# Reading the interface of a minibinder for a carbohydrate-binding protein

Our target is a carbohydrate binding domain-containing protein from Actinomycetes: MPAGWIDDFEGYAGDDVALGEAYTHLNAHTLTLSPDHKSSGSYGLAYAYDFTGAAFTGIGRPVVADWSGFTSLALWLRGDGSENAGALEIVADGVAFQYRFPLDDTSGQEIKVPFGEFEPAPWDTEHATAVLDAARLAKVTAFNLYLGRGGGTVTKGVVHVDDIRAE

Our starting binder has 69 residues in three helices: MSKYTKAQLKLIQTASMFEEVDPELAEKFYKLIKKVKKNVKKGKIKVDEEEIEALFQEAYDKIKKAENQ

In silico complex, binder last:
């Protein structure tokens, strides 16, 4: 994959076990490669959540990188039409920076989030004014993708993602 | 474009992370989410910003107090 890329979902040869092994996992979900919902190539990610136990789920991977030359995080996203919500998280220079998105659009869209729109975790009072700037982007250590119950009745669904990268 | 503000999405997404560790706090978040969704359905999109900020301040204070014990 080119510099700045996290995953285009083409490197698994359609093997969902290999996909699952490439990510860290928190709480209940299922990851599968989807030939039907993608932005490019042969596969995208189908990220199926289950909130009947824990009310949120997460996947992640280490990204040990200098992203100081990039300006945004981009991905293709197809929601499931639910009132649930997700968060992108970049861990850089010891601080977790987050951006939140709804799951209501089912058409599939490229989303491009300037790093300056990421904010520290809402409870991180020590870093409350920190900015995801070039100095911190030089020390990226992880990417995480959270889905969570949005105060409604929908506890299961599938979100589709493809082409996750810095640009 | 999202029908929710950035502050409203933050409220909606964050509530679920408290369910196991502080259910009482999570319930306060969900009650406010219900109020926010009702107001947005009525076209009253920005009436809740001070209430959202106050709830996050309460959550910060609670977390900080627990960390100091």

The site is a stretch of the target's strands, including Ala85, Gly86, Arg100 and Gly148, bordered by loops. The binder's first helix lies across it. The second reaches the target's Glu83 and the glycine-rich loop around Gly151, and the third meets the loop carrying Pro122, Trp123 and Thr125.

Every structure and binding effect we will see is computed, not measured in a laboratory. Mutations are always in the binder, and each mutant is built on and compared with the best design so far, which we call the template.

## The Thr125 edge and the Arg100 patch

We begin with Lys64→Ile, predicted to be a far worse binder than the template. In the third helix, lysine only grazes the target's Thr125, whereas isoleucine rests against it. That closer contact doesn't explain the loss; perhaps this edge position prefers a charged side chain that is comfortable in water.

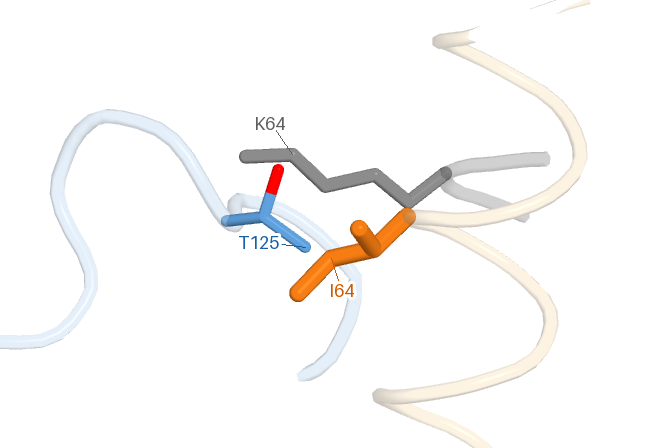
Lys64→Ile beside the target's Thr125, with the old side chain in gray, the new one in orange and target residues in blue. Each close-up shows one of several predicted models, with close polar atoms joined by dashes; only those that persist from model to model count as bonds in the text.

With Lys10→Arg, predicted binding weakens. This first-helix lysine lies against the target's Arg100 and Pro122. Arginine stays against Arg100 and forms a salt bridge with the target's Glu119, but lets go of the proline, apparently a poor trade.

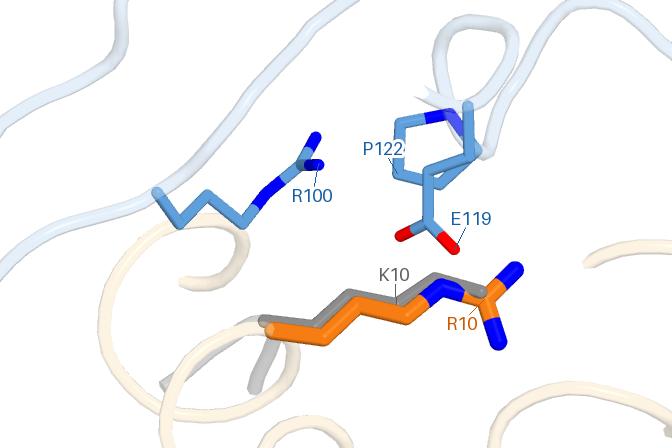
Lys10→Arg with the target's Arg100, Glu119 and Pro122.

The Lys10→Trp mutant will presumably bind much more weakly than the template. No reliable bound arrangement emerges, so we have no new contacts to read. A large, rigid ring may not fit where lysine threads between the target's Arg100 and Pro122.

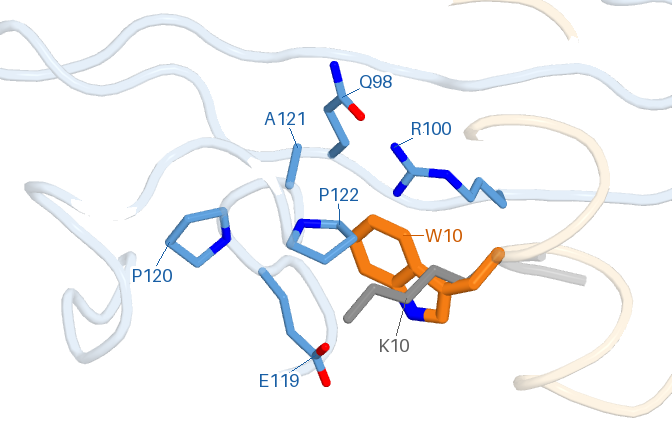
Lys10→Trp among target residues including Gln98, Arg100, Glu119 and Pro122.

## The central strands and their surroundings

Grafting Gln13→Ile/Lys37→Leu onto the template improves its predicted grip. In the first helix, isoleucine gives up glutamine's hydrogen bond to the target's Arg100 but still covers that residue and Ala85, Gly86 and Ala87. In the second, leucine exchanges a salt bridge with the target's Glu83 and a hydrogen bond to the Gly150 backbone for packing against Glu83 and Gly151.

Small residues like these expose flat surfaces that may suit nonpolar side chains, although we can't divide the credit between the mutations. The binder's Lys6 also loses its links to the target's Glu117 and Glu119. This mutant becomes the template.

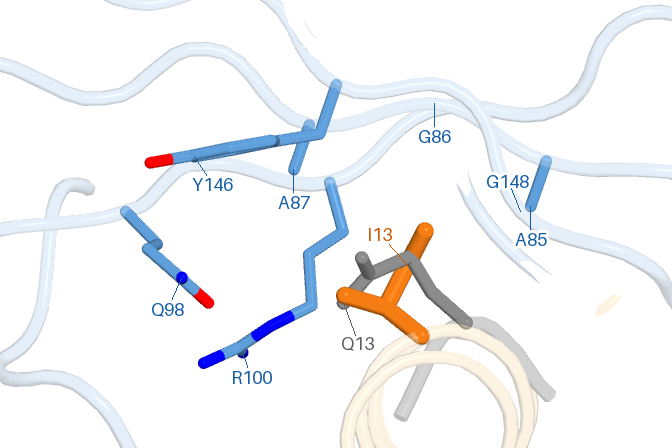
Gln13→Ile over target residues including Ala85, Gly86, Ala87 and Arg100.

Next is Lys6→Pro, which falls far below the template in predicted binding. Lysine now only brushes the target's Glu117, and proline makes no lasting contact. So little is lost directly that I suspect the backbone: proline lacks an amide hydrogen and could distort the start of the first helix.

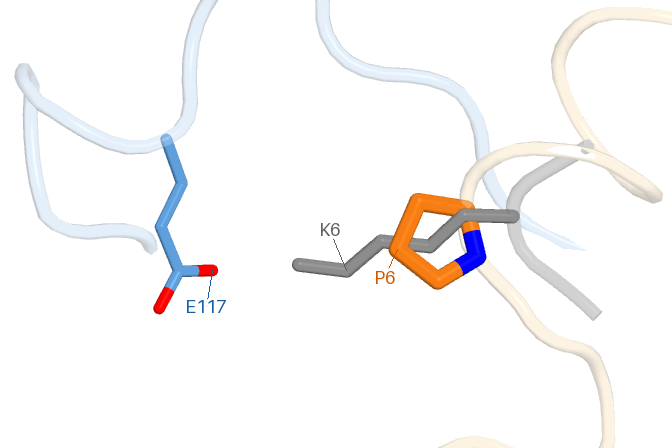
Lys6→Pro near the target's Glu117.

The complex with Ile13→Leu/Glu67→Gly is predicted to hold far less tightly, and its geometry is uncertain. Leucine branches differently from the isoleucine seated on the target's Ala85 and Gly86. Glycine removes a side chain that hydrogen-bonds to the target's Thr125, and may fray the third helix. Either could be responsible.

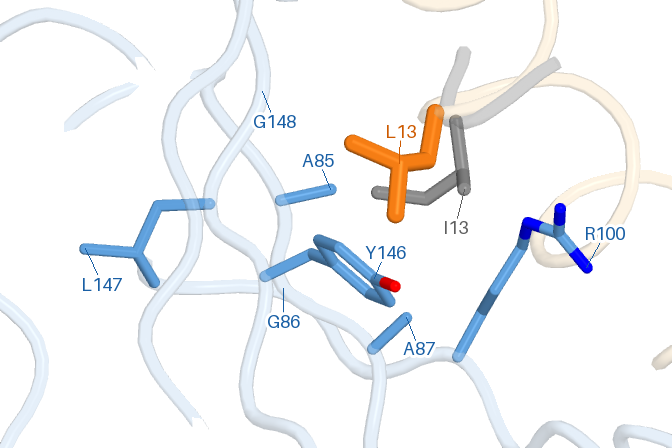
Ile13→Leu with target residues including Ala85, Gly86, Arg100 and Gly148.

Lys10→His gives a predicted binder far worse than the template, again with no dependable placement on the target. Histidine is shorter than lysine and mostly uncharged. Taken with arginine and tryptophan, it suggests that the space by the target's Arg100 and Pro122 favors a slender, flexible chain.

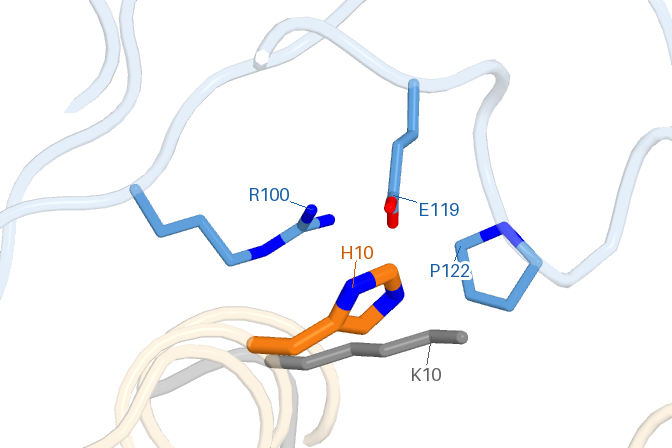
Lys10→His beside the target's Arg100, Glu119 and Pro122.

With Ala59→Leu, computed binding improves. Neither side chain at this third-helix position keeps contact with the target, so the effect is probably indirect, perhaps through firmer packing of the helices. Elsewhere, the binder's Ile13 shifts from the target's Ala87 toward Gly148, and its Tyr4 trades a hydrogen bond to the Glu83 backbone for contact with Pro102. We carry Leu59 forward.

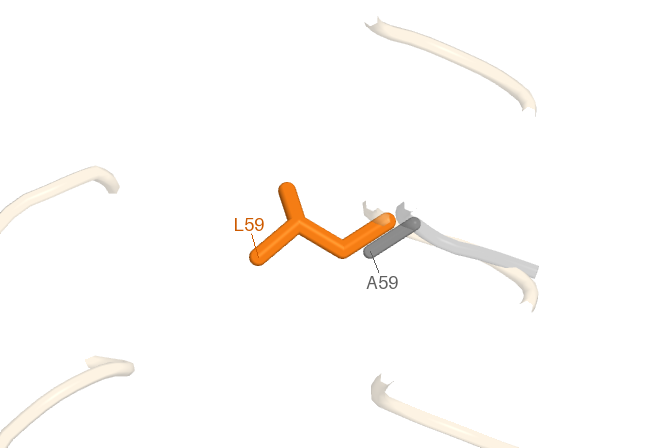
Ala59→Leu, with no target residue close enough to be drawn.

## Along the first helix

We expect Ser16→Ala to bind much more weakly than the template. Serine nestles against the target's Ala55, Gly148 and Arg149, while alanine reaches only Ala55. On this template, removing the hydroxyl seems to loosen a close fit.

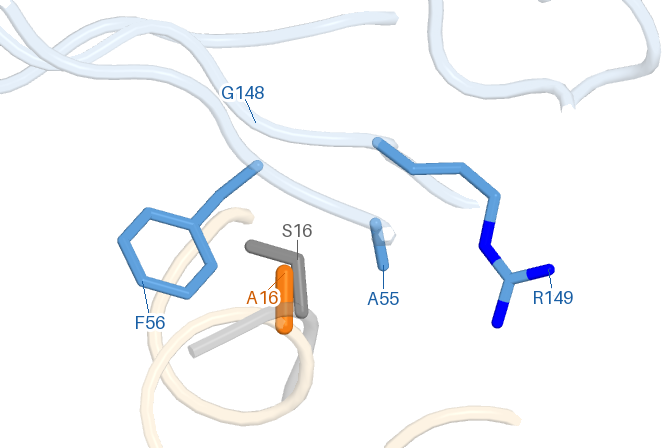
Ser16→Ala with the target's Ala55, Phe56, Gly148 and Arg149.

Introducing Leu9→Ile greatly loosens the modelled grip. Both side chains touch the target's Arg100, Phe101 and Pro102, so the partners alone don't tell us why. Isoleucine branches nearer the backbone, which may seat the helix less well at this spot.

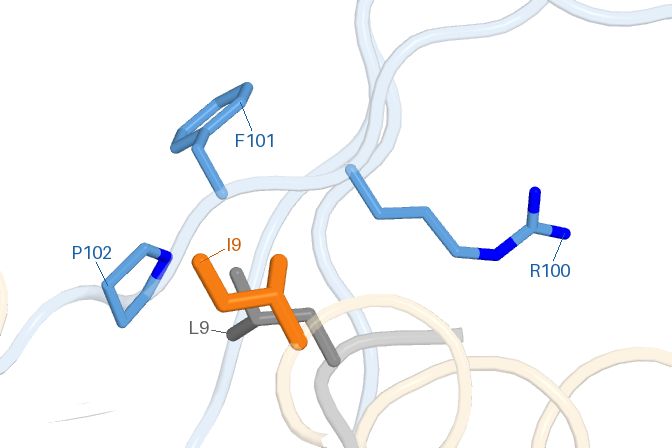
Leu9→Ile against the target's Arg100, Phe101 and Pro102.

Ile12→Met/Ile63→Val outperforms the template in predicted binding. Like isoleucine, the flexible methionine only skims the target's Glu83, Ala85, Arg149 and Gly150, though it adds a light touch on Asn84. In the third helix, the smaller valine stays against the target's Trp123 and Thr125.

The binder's Ile33 also gains contact with the target's Gly151, so the bundle may be settling differently. We can't single out either mutation, and both enter the template.

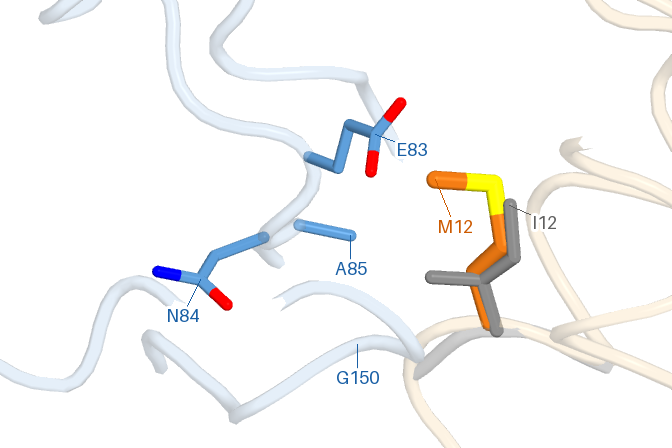
Ile12→Met near the target's Glu83, Asn84, Ala85 and Gly150.

The complex with Ser16→Ala/Tyr60→Arg is predicted to be about as tight as the template's. This time alanine retains serine's contacts with the target's Ala55, Gly148 and Arg149. In the third helix, arginine replaces tyrosine against the target's Thr125, while the binder's Leu9 leaves its patch. The cost of alanine seems to depend on context, whether the partner mutation or the newer template. We keep the template.

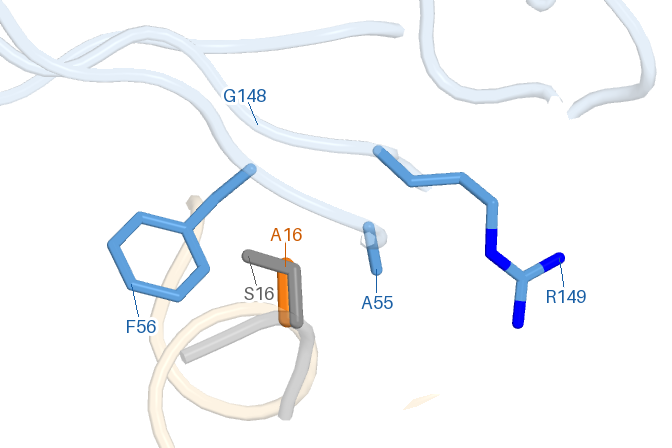
Ser16→Ala, from the pair with Tyr60→Arg, beside the target's Ala55, Phe56, Gly148 and Arg149.

Ile13→Val/Ser16→Ala is likewise predicted to bind about as well as the template. Valine keeps the target's Ala85, Gly86 and Gly148 but falls short of Arg100, and alanine loses Arg149. The binder's Met12 picks up the target's Ala85, Arg100 and Phe101, which may compensate. Neither mutation is kept.

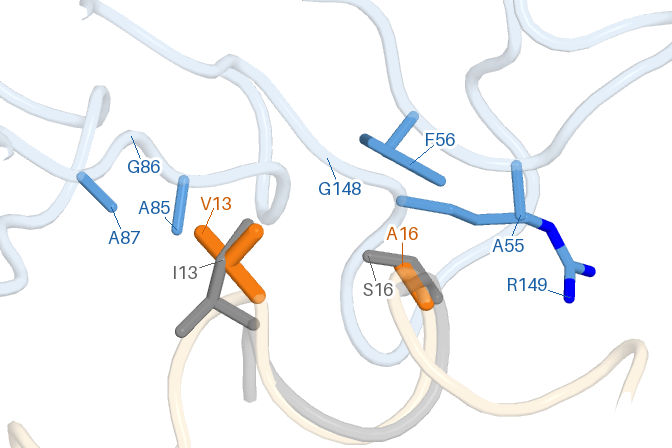
Ile13→Val/Ser16→Ala with target residues including Ala55, Ala85, Gly86, Gly148 and Arg149.

With Ile13→Thr/Lys34→Ile, predicted binding weakens. Threonine restores a hydrogen bond to the target's Arg100 but loses Gly148, while isoleucine in the second helix takes over lysine's contact with the target's Gly151. That would fit a preference for a nonpolar residue at position 13, though the mutation at 34 could equally be the cause.

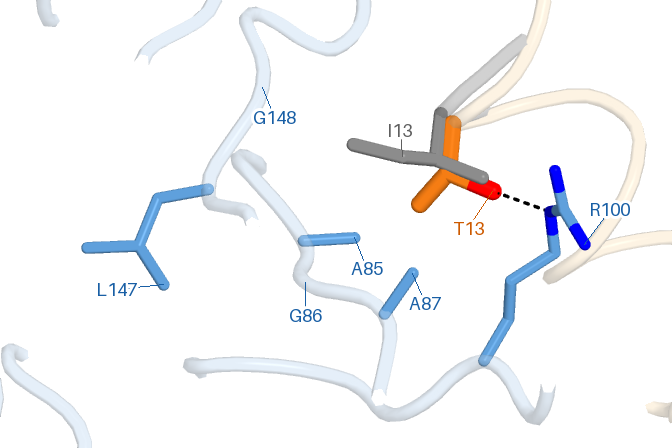
Ile13→Thr over target residues including Ala85, Gly86, Arg100 and Gly148.

## Away from the contact surface

The Gln8→Asn mutant will presumably bind far more weakly, and it finds no trustworthy position on the target. Glutamine has no sustained target contact here, so the interface offers no explanation. Asparagine is less favorable in helices and might unsettle the first one.

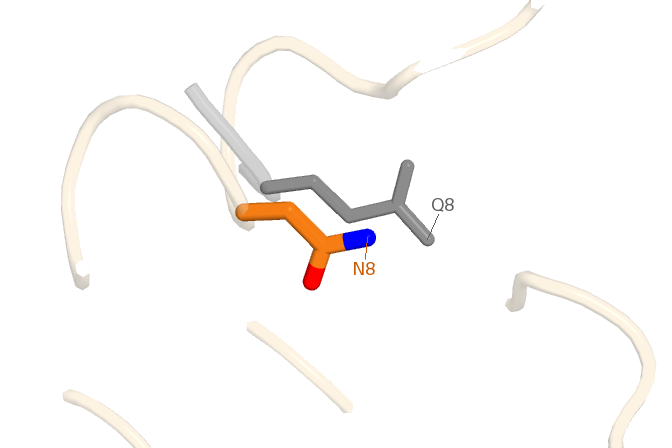
Gln8→Asn, with no target residue near enough to show.

Putting Asp48→Asn into the template leaves its computed grip essentially unchanged. This residue sits in a binder loop, and neither version engages the target. Its charge appears to matter little, and the template stays as it is.

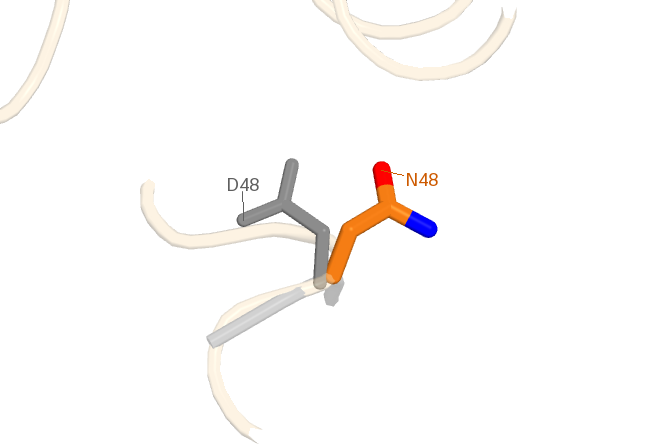
Asp48→Asn, with no target residue within drawing distance.

## The rim at Ala55, Glu83 and Gly151

Glu19→Asp/Leu37→Arg underperforms the template in predicted binding. In the first helix, the shorter aspartate hardly reaches the target's Ala55, where glutamate rested. Arginine hydrogen-bonds to the backbone of the target's Glu83 but gives up leucine's contact with Gly151.

The binder's Ile33 and Lys34 also leave that glycine, although its Tyr30 arrives there, and its Lys41 loses a salt bridge to Glu83. The new hydrogen bond may not repay this rearrangement, but the two mutations remain entangled.

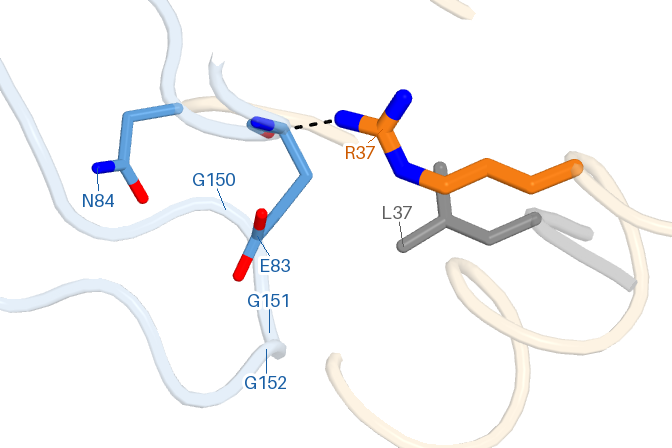
Leu37→Arg with the target's Glu83, Asn84, Gly150, Gly151 and Gly152.

The complex with Glu19→Arg/Lys41→Arg is modelled as far less tight than the template's. In the second helix, Arg41 preserves the salt bridge to the target's Glu83. Arg19, however, makes only glancing contact with the target's Gly53 and Ala55, and it reverses a charge near the target's Arg149. That makes it my likelier suspect, though we don't see it tested alone.

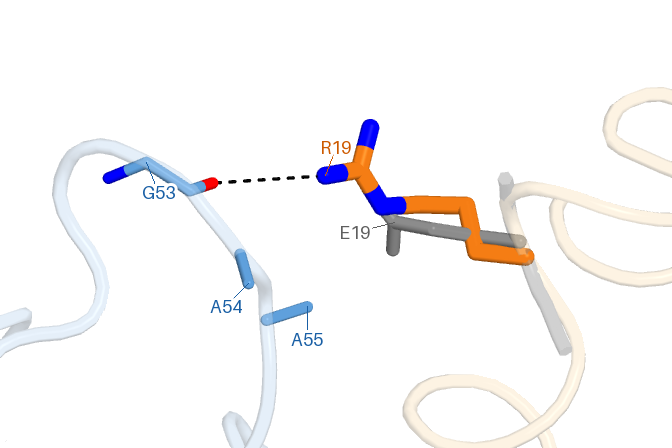
Glu19→Arg near the target's Gly53, Ala54 and Ala55.

Ile33→Val is predicted to be a worse binder than the template. Isoleucine reaches from the second helix onto the target's Gly151, whereas valine, a carbon shorter, just grazes Gly150 and Gly151. The binder's Leu9 and Lys10 also slip off the target's Arg100. Glycine has no side chain to offer, so the binder presumably has to supply the reach.

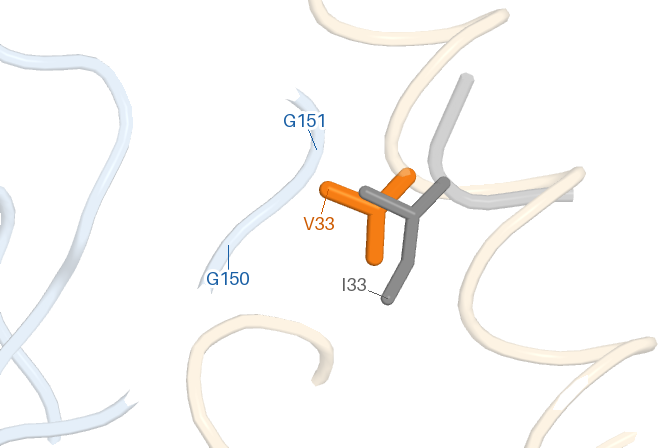
Ile33→Val beside the target's Gly150 and Gly151.

## What this target wants

Our best design carries Ile12→Met/Gln13→Ile/Lys37→Leu/Ala59→Leu/Ile63→Val. It is predicted to bind far better than the starting design, with a confidently modelled interface.

Its sequence is: MSKYTKAQLKLMITASMFEEVDPELAEKFYKLIKKVLKNVKKGKIKVDEEEIEALFQELYDKVKKAENQ

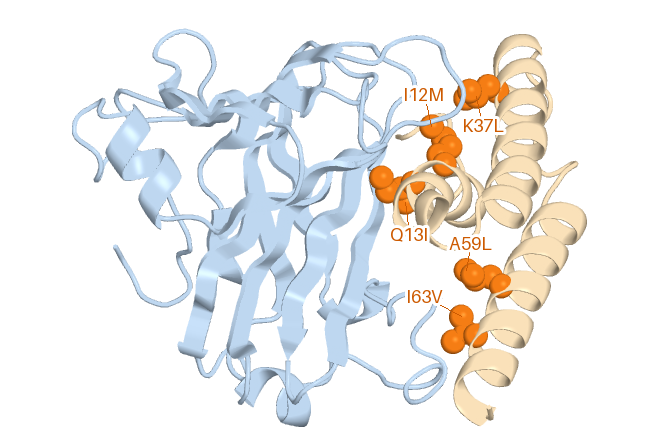
The whole final complex, with the target in pale blue, the binder in pale orange and the side chains that differ from the start as orange spheres.

Along the binder's first helix, the predictions favor precise shapes: leucine at 9 against the target's Arg100 to Pro102, lysine at 10 between Arg100, Glu119 and Pro122, and a nonpolar, β-branched residue at 13 over Ala85 and Gly86. Serine is the safer choice at 16, although alanine is tolerated in some combinations, and glutamate is worth keeping at 19. The binder's Met17 covers the target's Phe56, Trp123 and Tyr146, but is never varied.

In the second helix, they favor nonpolar reach toward the target's Gly151, supplied by Ile33 and Leu37, with a positive charge at 41 for the target's Glu83. In the third, they favor leucine at 59, behind the interface, and lysine over isoleucine at 64. The binder's Val63 rests on the target's Trp123 and Thr125, though its benefit, like that of Met12, Ile13 and Leu37, appears only in a pair.

The predictions argue against rings at position 10, shortening position 33, and helix-weakening residues in the first helix, even where it hardly touches the target. An extra hydrogen bond or salt bridge is no guarantee of improvement here, and close packing on a well-supported helical bundle seems to count for more.